The target is an outer membrane lipoprotein-sorting protein from Pedobacter.

Target sequence: MKSKYLAIALLLTITTPLVAQTINIKFKEIHNQFYGKWPKTITFVQKTNMYRADSLFKSQTWYEASIFPNLFRIDLGDIKDGNAIIYRGDSTYNFRKFQKMKPNVDPNILVYLLGGMYFESLEQVNKKLSIEGFDLSKAHKSNWKGRGIDIIGTTTADTTVSQLWYDSKDHYLVRMIQQKPKMRLECQFENHQKTGKIWHEGSVKIFVQNKLVQTEEYSDFKINVALNPDFFNPDKFGSWHWMKQ

Starting minibinder sequence: MDDDDLLYTVEDVIKMFRRYDKMPEKIKKLFEELVELLVKFKEENDDETLDEIEEKYEEFIEEIEKLE

Predicted starting complex, target first:
């Protein structure tokens, strides 16, 4: 009897030291560049291209709208076809031919890296990006396509570790690598433009297992446009002609 | 599988990649097989591979939906 209660009492008085994750000063500078400066709304048009054996296989126009931090909508192809993805907080709602598919809870990491994180504290960003495999305590400098860059996630030139590459001058994302033991996802962000107080990519290249699978080219990029929040309500999908607003 | 379905399949792979390490082992293996087929398709330009991608994608989504 005494040993059981003594062990329980001892465990209640022993605290495990919390290991604070140190965020490298370079990532703090990167986050601070746009923290509190990101526009509430963004819209753009995207030409999405899929490649097969170095040839364009399929091209489709996508229409993207955001009310930051947590509402995002993609209309895929002709709006009359009813194909869309709605991100609402942590939930994702897929529509095919106006039919609502079963929702899931996997938010889009790229939407987070390209805007959503600028609405959250460094502590929250570190928690979320650490789950994604990015070690924000590590950084080093390098050069990429004639520009200086800050690399977050490594201290060496090892690209087999998950890492984020930022322009050293204007702090926008130029490369993302998510490396798993057997799997690799890489995005390269190019043709950046300054709009208002932010820099945004103009194009994206997406590589899976080191093979180019998709490119995206942005046009008609607008910030701070009026958007009806109901565009992001999955229960109201199909009753709106949002492309004419 | 038509061209639009393949595009949406690639988008789902990209979206789901972040969860790879946390997938149950059965689902992780299906995801690995799907990715291998997508890479094979890009290199070999093979219509039979499109049928394999469709079958594997449907199997993967079906197992994911059982978790949710």
């Amino acid at each position: 009897m005494k040993s059981k209660y003594l062990a329980i009492a001892l465990l209640l008085t022993i605290t495990t030291p919390l290991v604070a994750q140190t965020i490298n000063i370079k990532f703090k500078e990167i986050h601070n560049q746009f923290y509190g400066k990101w526009p509430k709304t963004i819209t753009f048009v995207q030409k999405t291209n899929m490649y097969r054996a170095d040839s364009l296989f399929k091209s489709q126009t996508w229409y993207e709208a955001s009310i930051f931090p947590n509402l995002f909508r993609i209309d895929l192809g002709d709006i009359k076809d009813g194909n869309a993805i709605i991100y609402r907080g942590d939930s994702t709602y897929n529509f095919r031919k106006f039919q609502k598919m079963k929702p899931n809870v996997d938010p889009n990491i790229l939407v987070y890296l390209l805007g959503g994180m600028y609405f959250e504290s460094l502590e929250q960003v570190n928690k979320k990006l650490s789950i994604e495999g990015f070690d924000l305590s590590k950084a080093h400098k390098s050069n990429w396509k004639g520009r200086g860059i800050d690399i977050i996630g490594t201290t060496t030139a090892d690209t087999t570790v998950s890492q984020l590459w930022y322009d050293s001058k204007d702090h926008y994302l130029v490369r993302m690598i998510q490396q798993k033991p057997k799997m690799r996802l890489e995005c390269q962000f190019e043709n950046h433009q300054k709009t208002g107080k932010i820099w945004h990519e103009g194009s994206v290249k997406i590589f899976v297992q080191n093979k180019l699978v998709q490119t995206e080219e942005y046009s008609d990029f607008k910030i701070n446009v009026a958007l009806n929040p109901d565009f992001f309500n999955p229960d109201k999908f199909g009753s709106w002609h949002w492309m004419k607003q | 599988m038509d061209d639009d379905d393949l595009l949406y399949t690639v988008e789902d792979v990209i979206k789901m990649f972040r969860r790879y390490d946390k997938m149950p082992e059965k689902i992780k293996k299906l995801f690995e097989e799907l990715v291998e087929l997508l890479v094979k398709f890009k290199e070999e330009n093979d219509d039979e591979t499109l049928d394999e991608i469709e079958e594997k994608y449907e199997e993967f989504i079906e197992e994911i939906e059982k978790l949710e």

Every structure and binding outcome here is predicted by computation, not measured.

Problem: The starting design is the first parent sequence. What does the mutation N45K do in a binder loop?

Solution: It is predicted to weaken binding greatly. N45 hydrogen-bonds to target R52, whereas the lysine candidate cannot be placed reliably on the target. Repulsion between positive charges is a plausible cause.

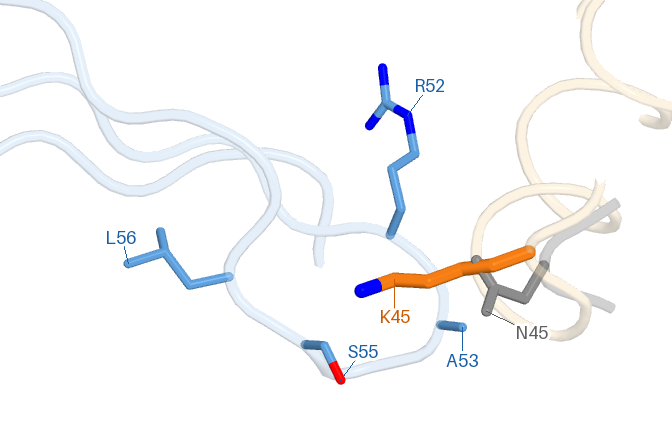
N45K near target R52 and A53, with the old side chain gray, the new one orange and target residues blue. Only one of the repeated predictions is pictured each time, with dashes for its possible hydrogen bonds; some don't hold up in repeat predictions, and the text doesn't count them.

Problem: How does V10E fare in the binder's first helix?

Solution: Predicted binding is sharply reduced. V10 rests against target V213, and with glutamate no dependable complex emerges. Burying a charge on this nonpolar surface is probably costly.

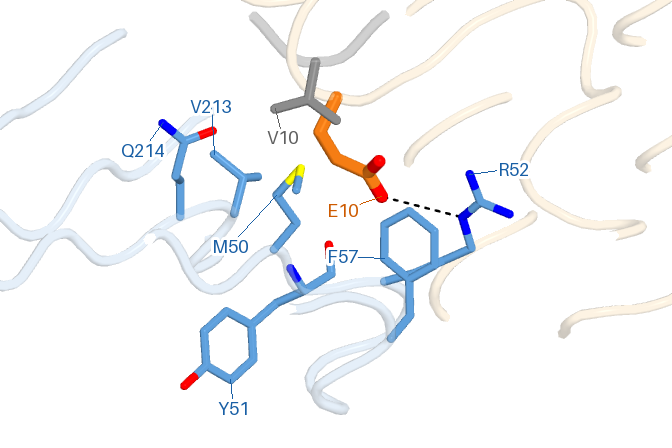
V10E among target M50, F57 and V213.

Problem: What follows when Y8F removes a hydroxyl from the same helix?

Solution: This candidate is predicted to bind far more weakly. Y8 hydrogen-bonds to target Q60 and N83 and lies against L76 and R96. Phenylalanine keeps no stable contact and the binder shifts, suggesting that the hydroxyl helps position the helix.

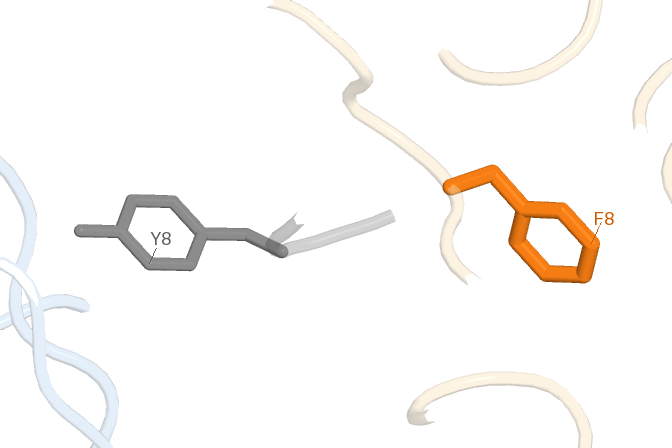
Y8F, with the old binder overlaid on the new pose.

Problem: What comes of trading charge for a ring with D21Y, further along that helix?

Solution: The mutation is computed to be unfavorable. Tyrosine still touches target K180 but loses aspartate's salt bridge to it, which packing apparently cannot replace.

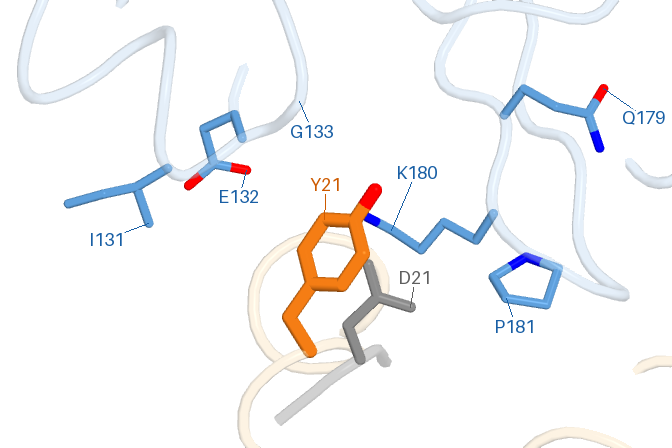
D21Y near target E132 and K180.

Problem: Does shortening a side chain with E32D matter in the second helix?

Solution: It is expected to reduce affinity substantially. E32 only grazes target K182 and M183, yet aspartate leaves the binder without a convincing placement. Such faint contacts do not explain the loss.

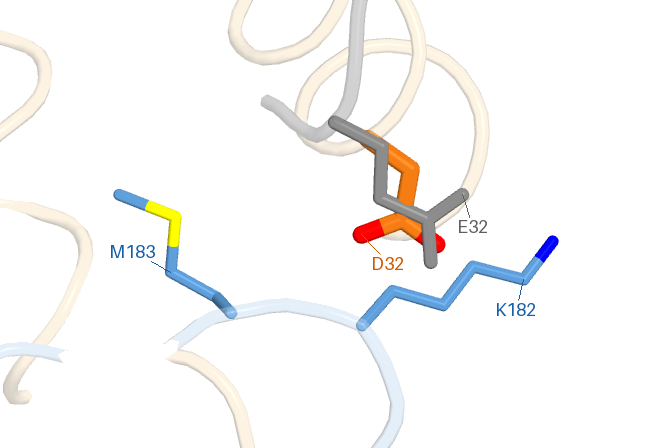
E32D beside target K182 and M183.

Problem: Back in the first helix, what does the larger ring of F17W bring?

Solution: Predicted binding is greatly reduced. Tryptophan retains phenylalanine's contacts with target Q178, K180, M183, R184 and L185, even adding a hydrogen bond to the Q178 backbone. The contacts leave this unexplained, though the extra bulk may fit poorly.

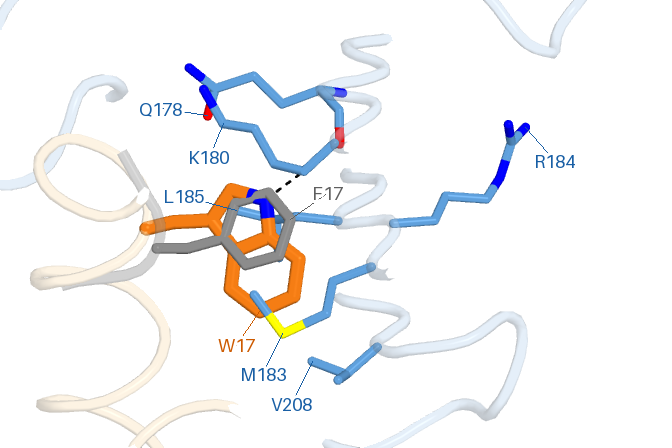
F17W with target Q178, M183 and L185.

Problem: What if F41Y adds a hydroxyl in a binder loop?

Solution: The candidate is predicted to bind more weakly. F41 touches target R52 and F57, while tyrosine hydrogen-bonds to R52 and leaves F57. The new bond may not repay the cost of drawing polar groups out of water.

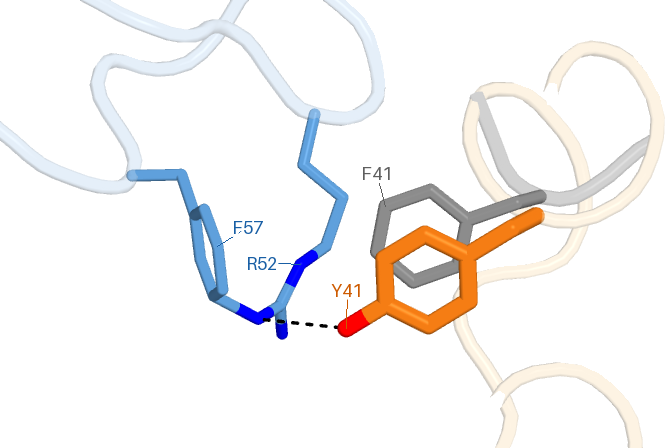
F41Y beside target R52 and F57.

Problem: How does an aromatic side chain, V10Y, suit the first helix?

Solution: Predicted binding is essentially unchanged, so the parent sequence stays. Tyrosine reaches target M50 and F57 as well as V213, but binder L6 loses M50. Gains and losses may cancel.

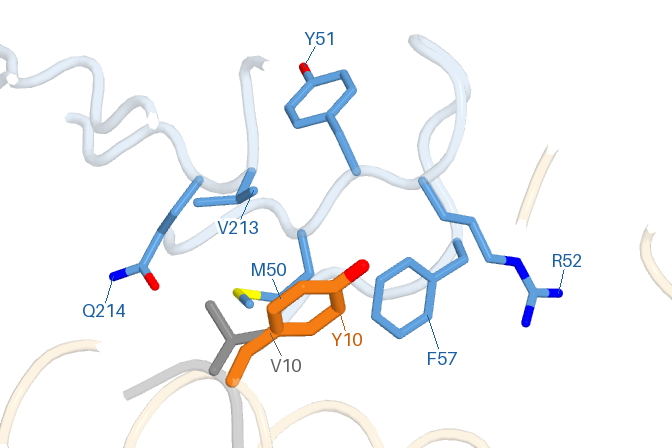
V10Y among target M50, F57 and V213.

Problem: What happens when D46V removes a charge from the third helix?

Solution: It is computed to be about neutral and is not kept. D46 merely brushes target R52 and valine makes no lasting contact, so little seems to be at stake in this parent sequence.

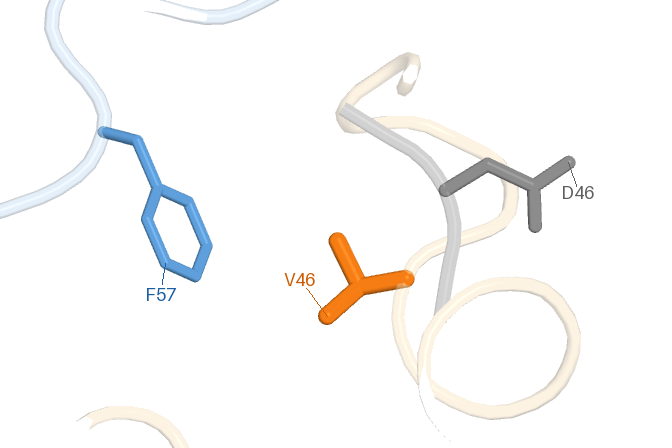
D46V and target F57, with the old binder overlaid on the new pose.

Problem: What does V10L, one carbon larger, do in the first helix?

Solution: It is predicted to strengthen binding, and this candidate becomes the parent sequence. Leucine keeps target V213 and adds M50. Tyrosine also reaches M50 without benefit, so an aliphatic shape probably matters alongside reach.

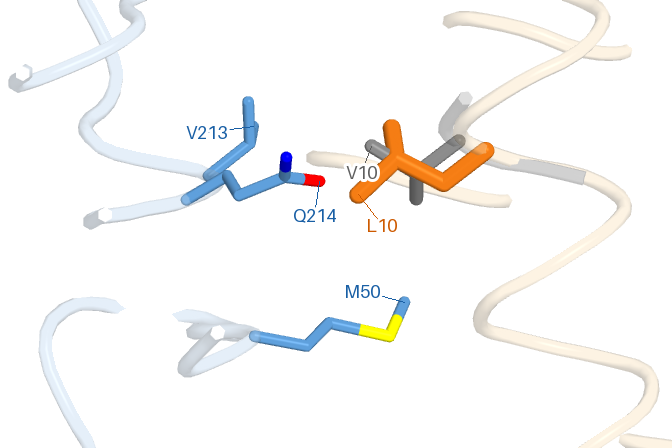
V10L with target M50, V213 and Q214.

Problem: How does the more flexible L10M compare at that position?

Solution: Expected affinity is about the same, and leucine stays. Both side chains touch target M50 and V213, consistent with a patch that accepts either medium-sized nonpolar chain.

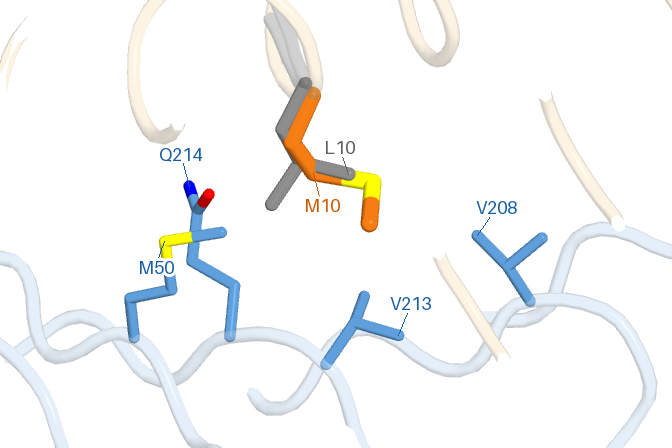
L10M near target M50, V208 and V213.

Problem: What is the effect of removing a first-helix ring with F17L?

Solution: The mutation is predicted to weaken binding. Leucine holds target M183 and L185 but loses Q178, K180 and R184. Together with the tryptophan result, this suggests a site sized for phenylalanine.

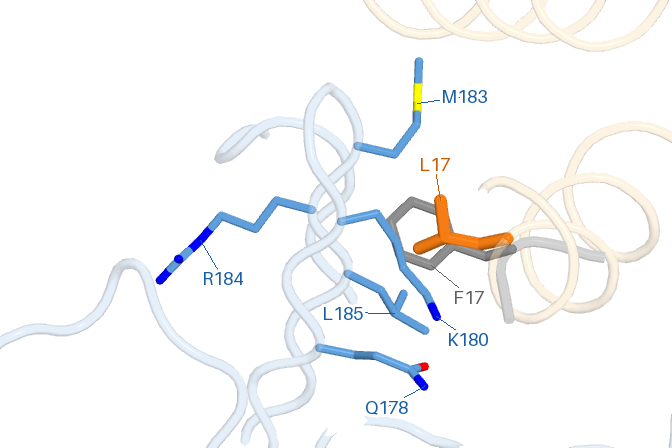
F17L with target Q178, K180, M183 and L185.

Problem: How does Y8M, earlier in that helix, turn out?

Solution: Predicted binding is reduced. Methionine still meets target L76 and R96 but gives up the hydrogen bonds to Q60 and N83. As with phenylalanine, the missing hydroxyl is a likely cause.

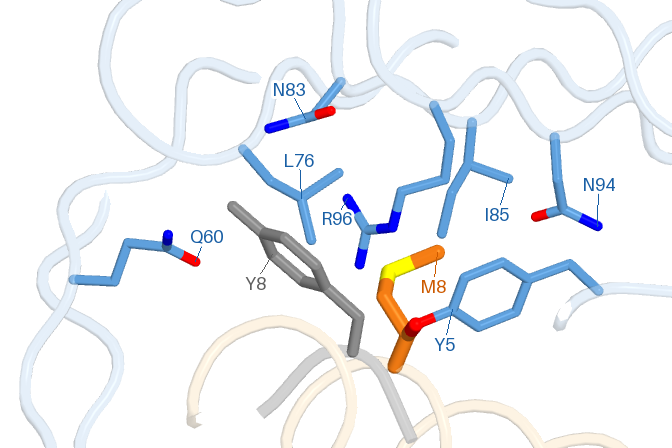
Y8M among target Q60, L76, N83 and R96.

Problem: Near the binder's amino terminus, D4N turns an acid into an amide. What results?

Solution: It is computed to be strongly unfavorable. The salt bridge to target K58 disappears, and asparagine hydrogen-bonds to target Q60, which binder Y8 releases. One mutation thus appears to disturb two anchors.

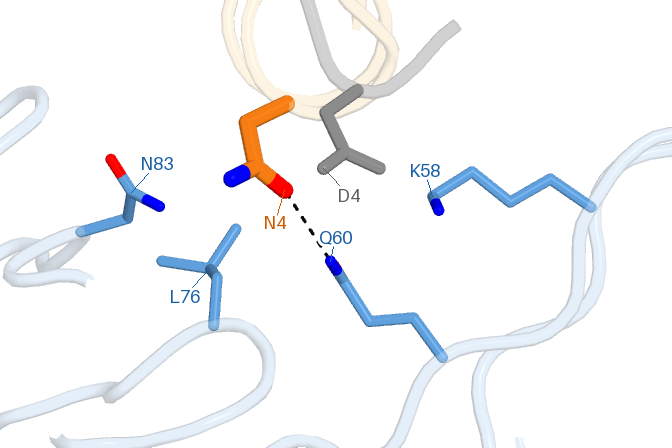
D4N near target K58, Q60 and N83.

Problem: What does exchanging positive side chains with K15R do in the first helix?

Solution: The candidate is predicted to bind more tightly and becomes the parent sequence. Arginine preserves lysine's packing against target Y87 and its hydrogen bond to N94, while adding target I85 and N108. Its broad, flat guanidinium group probably covers this surface more fully.

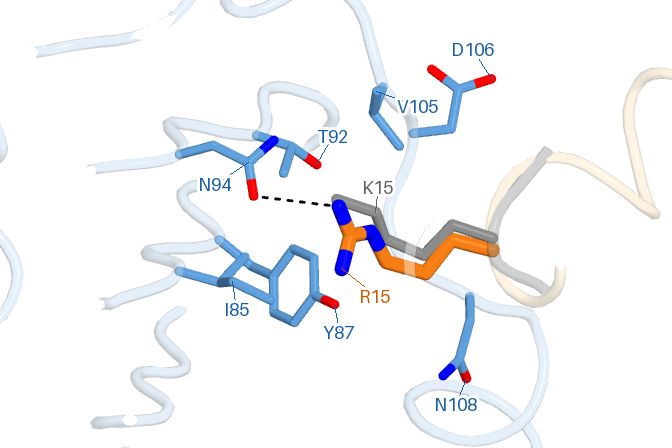
K15R with target I85, Y87, N94 and N108.

Problem: How does V39I fare late in the second helix?

Solution: Predicted binding hardly changes, so valine remains. Valine touches target V208 and K211, and isoleucine only K211. New hydrogen bonds from binder K42 to the target backbone may offset the losses, which include a salt bridge between binder D46 and target R52.

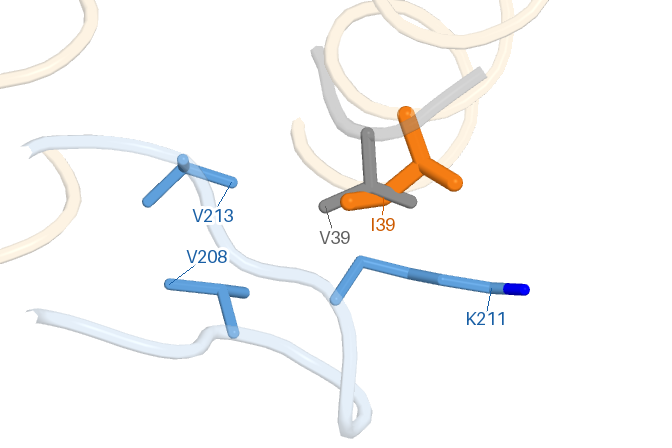
V39I beside target V208, K211 and V213.

Problem: What about the nonpolar mutation E32L in the same helix?

Solution: It is expected to reduce affinity and is dropped. In this parent sequence glutamate touches target M183, as does leucine, so direct contacts give no clear reason. Given the aspartate result, both length and charge may count.

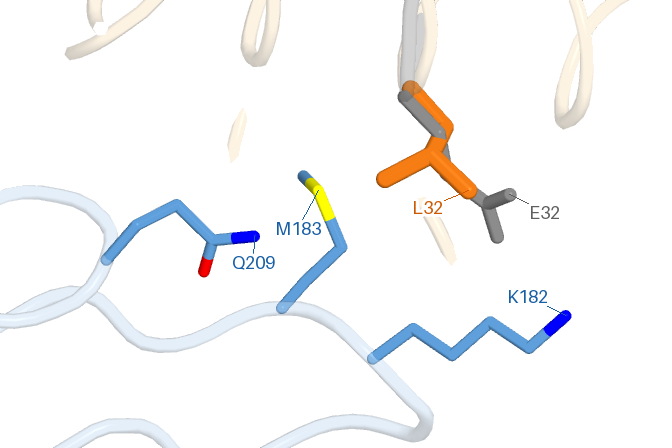
E32L near target K182, M183 and Q209.

The best design carries V10L and K15R and is predicted to bind far more tightly than the starting design.

Final sequence: MDDDDLLYTLEDVIRMFRRYDKMPEKIKKLFEELVELLVKFKEENDDETLDEIEEKYEEFIEEIEKLE

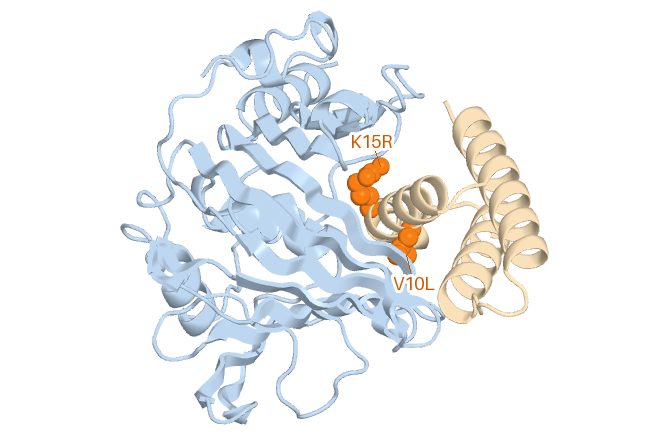
The final complex, with the target pale blue, the binder pale orange and the mutated side chains as orange spheres.

The predictions favor a binder whose first helix carries most of the interface. Its nonpolar contacts call for leucine or methionine at position 10, against target M50 and V213, and phenylalanine at 17, against the target stretch from Q178 to L185. Arginine is preferred at 15, spanning target I85, Y87, N94 and N108. The favored polar anchors are tyrosine at 8, hydrogen-bonded to target Q60, and aspartates at 4 and 21, paired with target K58 and K180.

Beyond that helix, the predictions favor keeping binder E32, F41 and N45. They argue against an acid at position 10, a lysine at 45 near target R52, neutralizing either anchoring aspartate, and resizing F17. Even conservative swaps deserve caution, since Y8F, D4N and E32D each bring a large predicted loss of binding.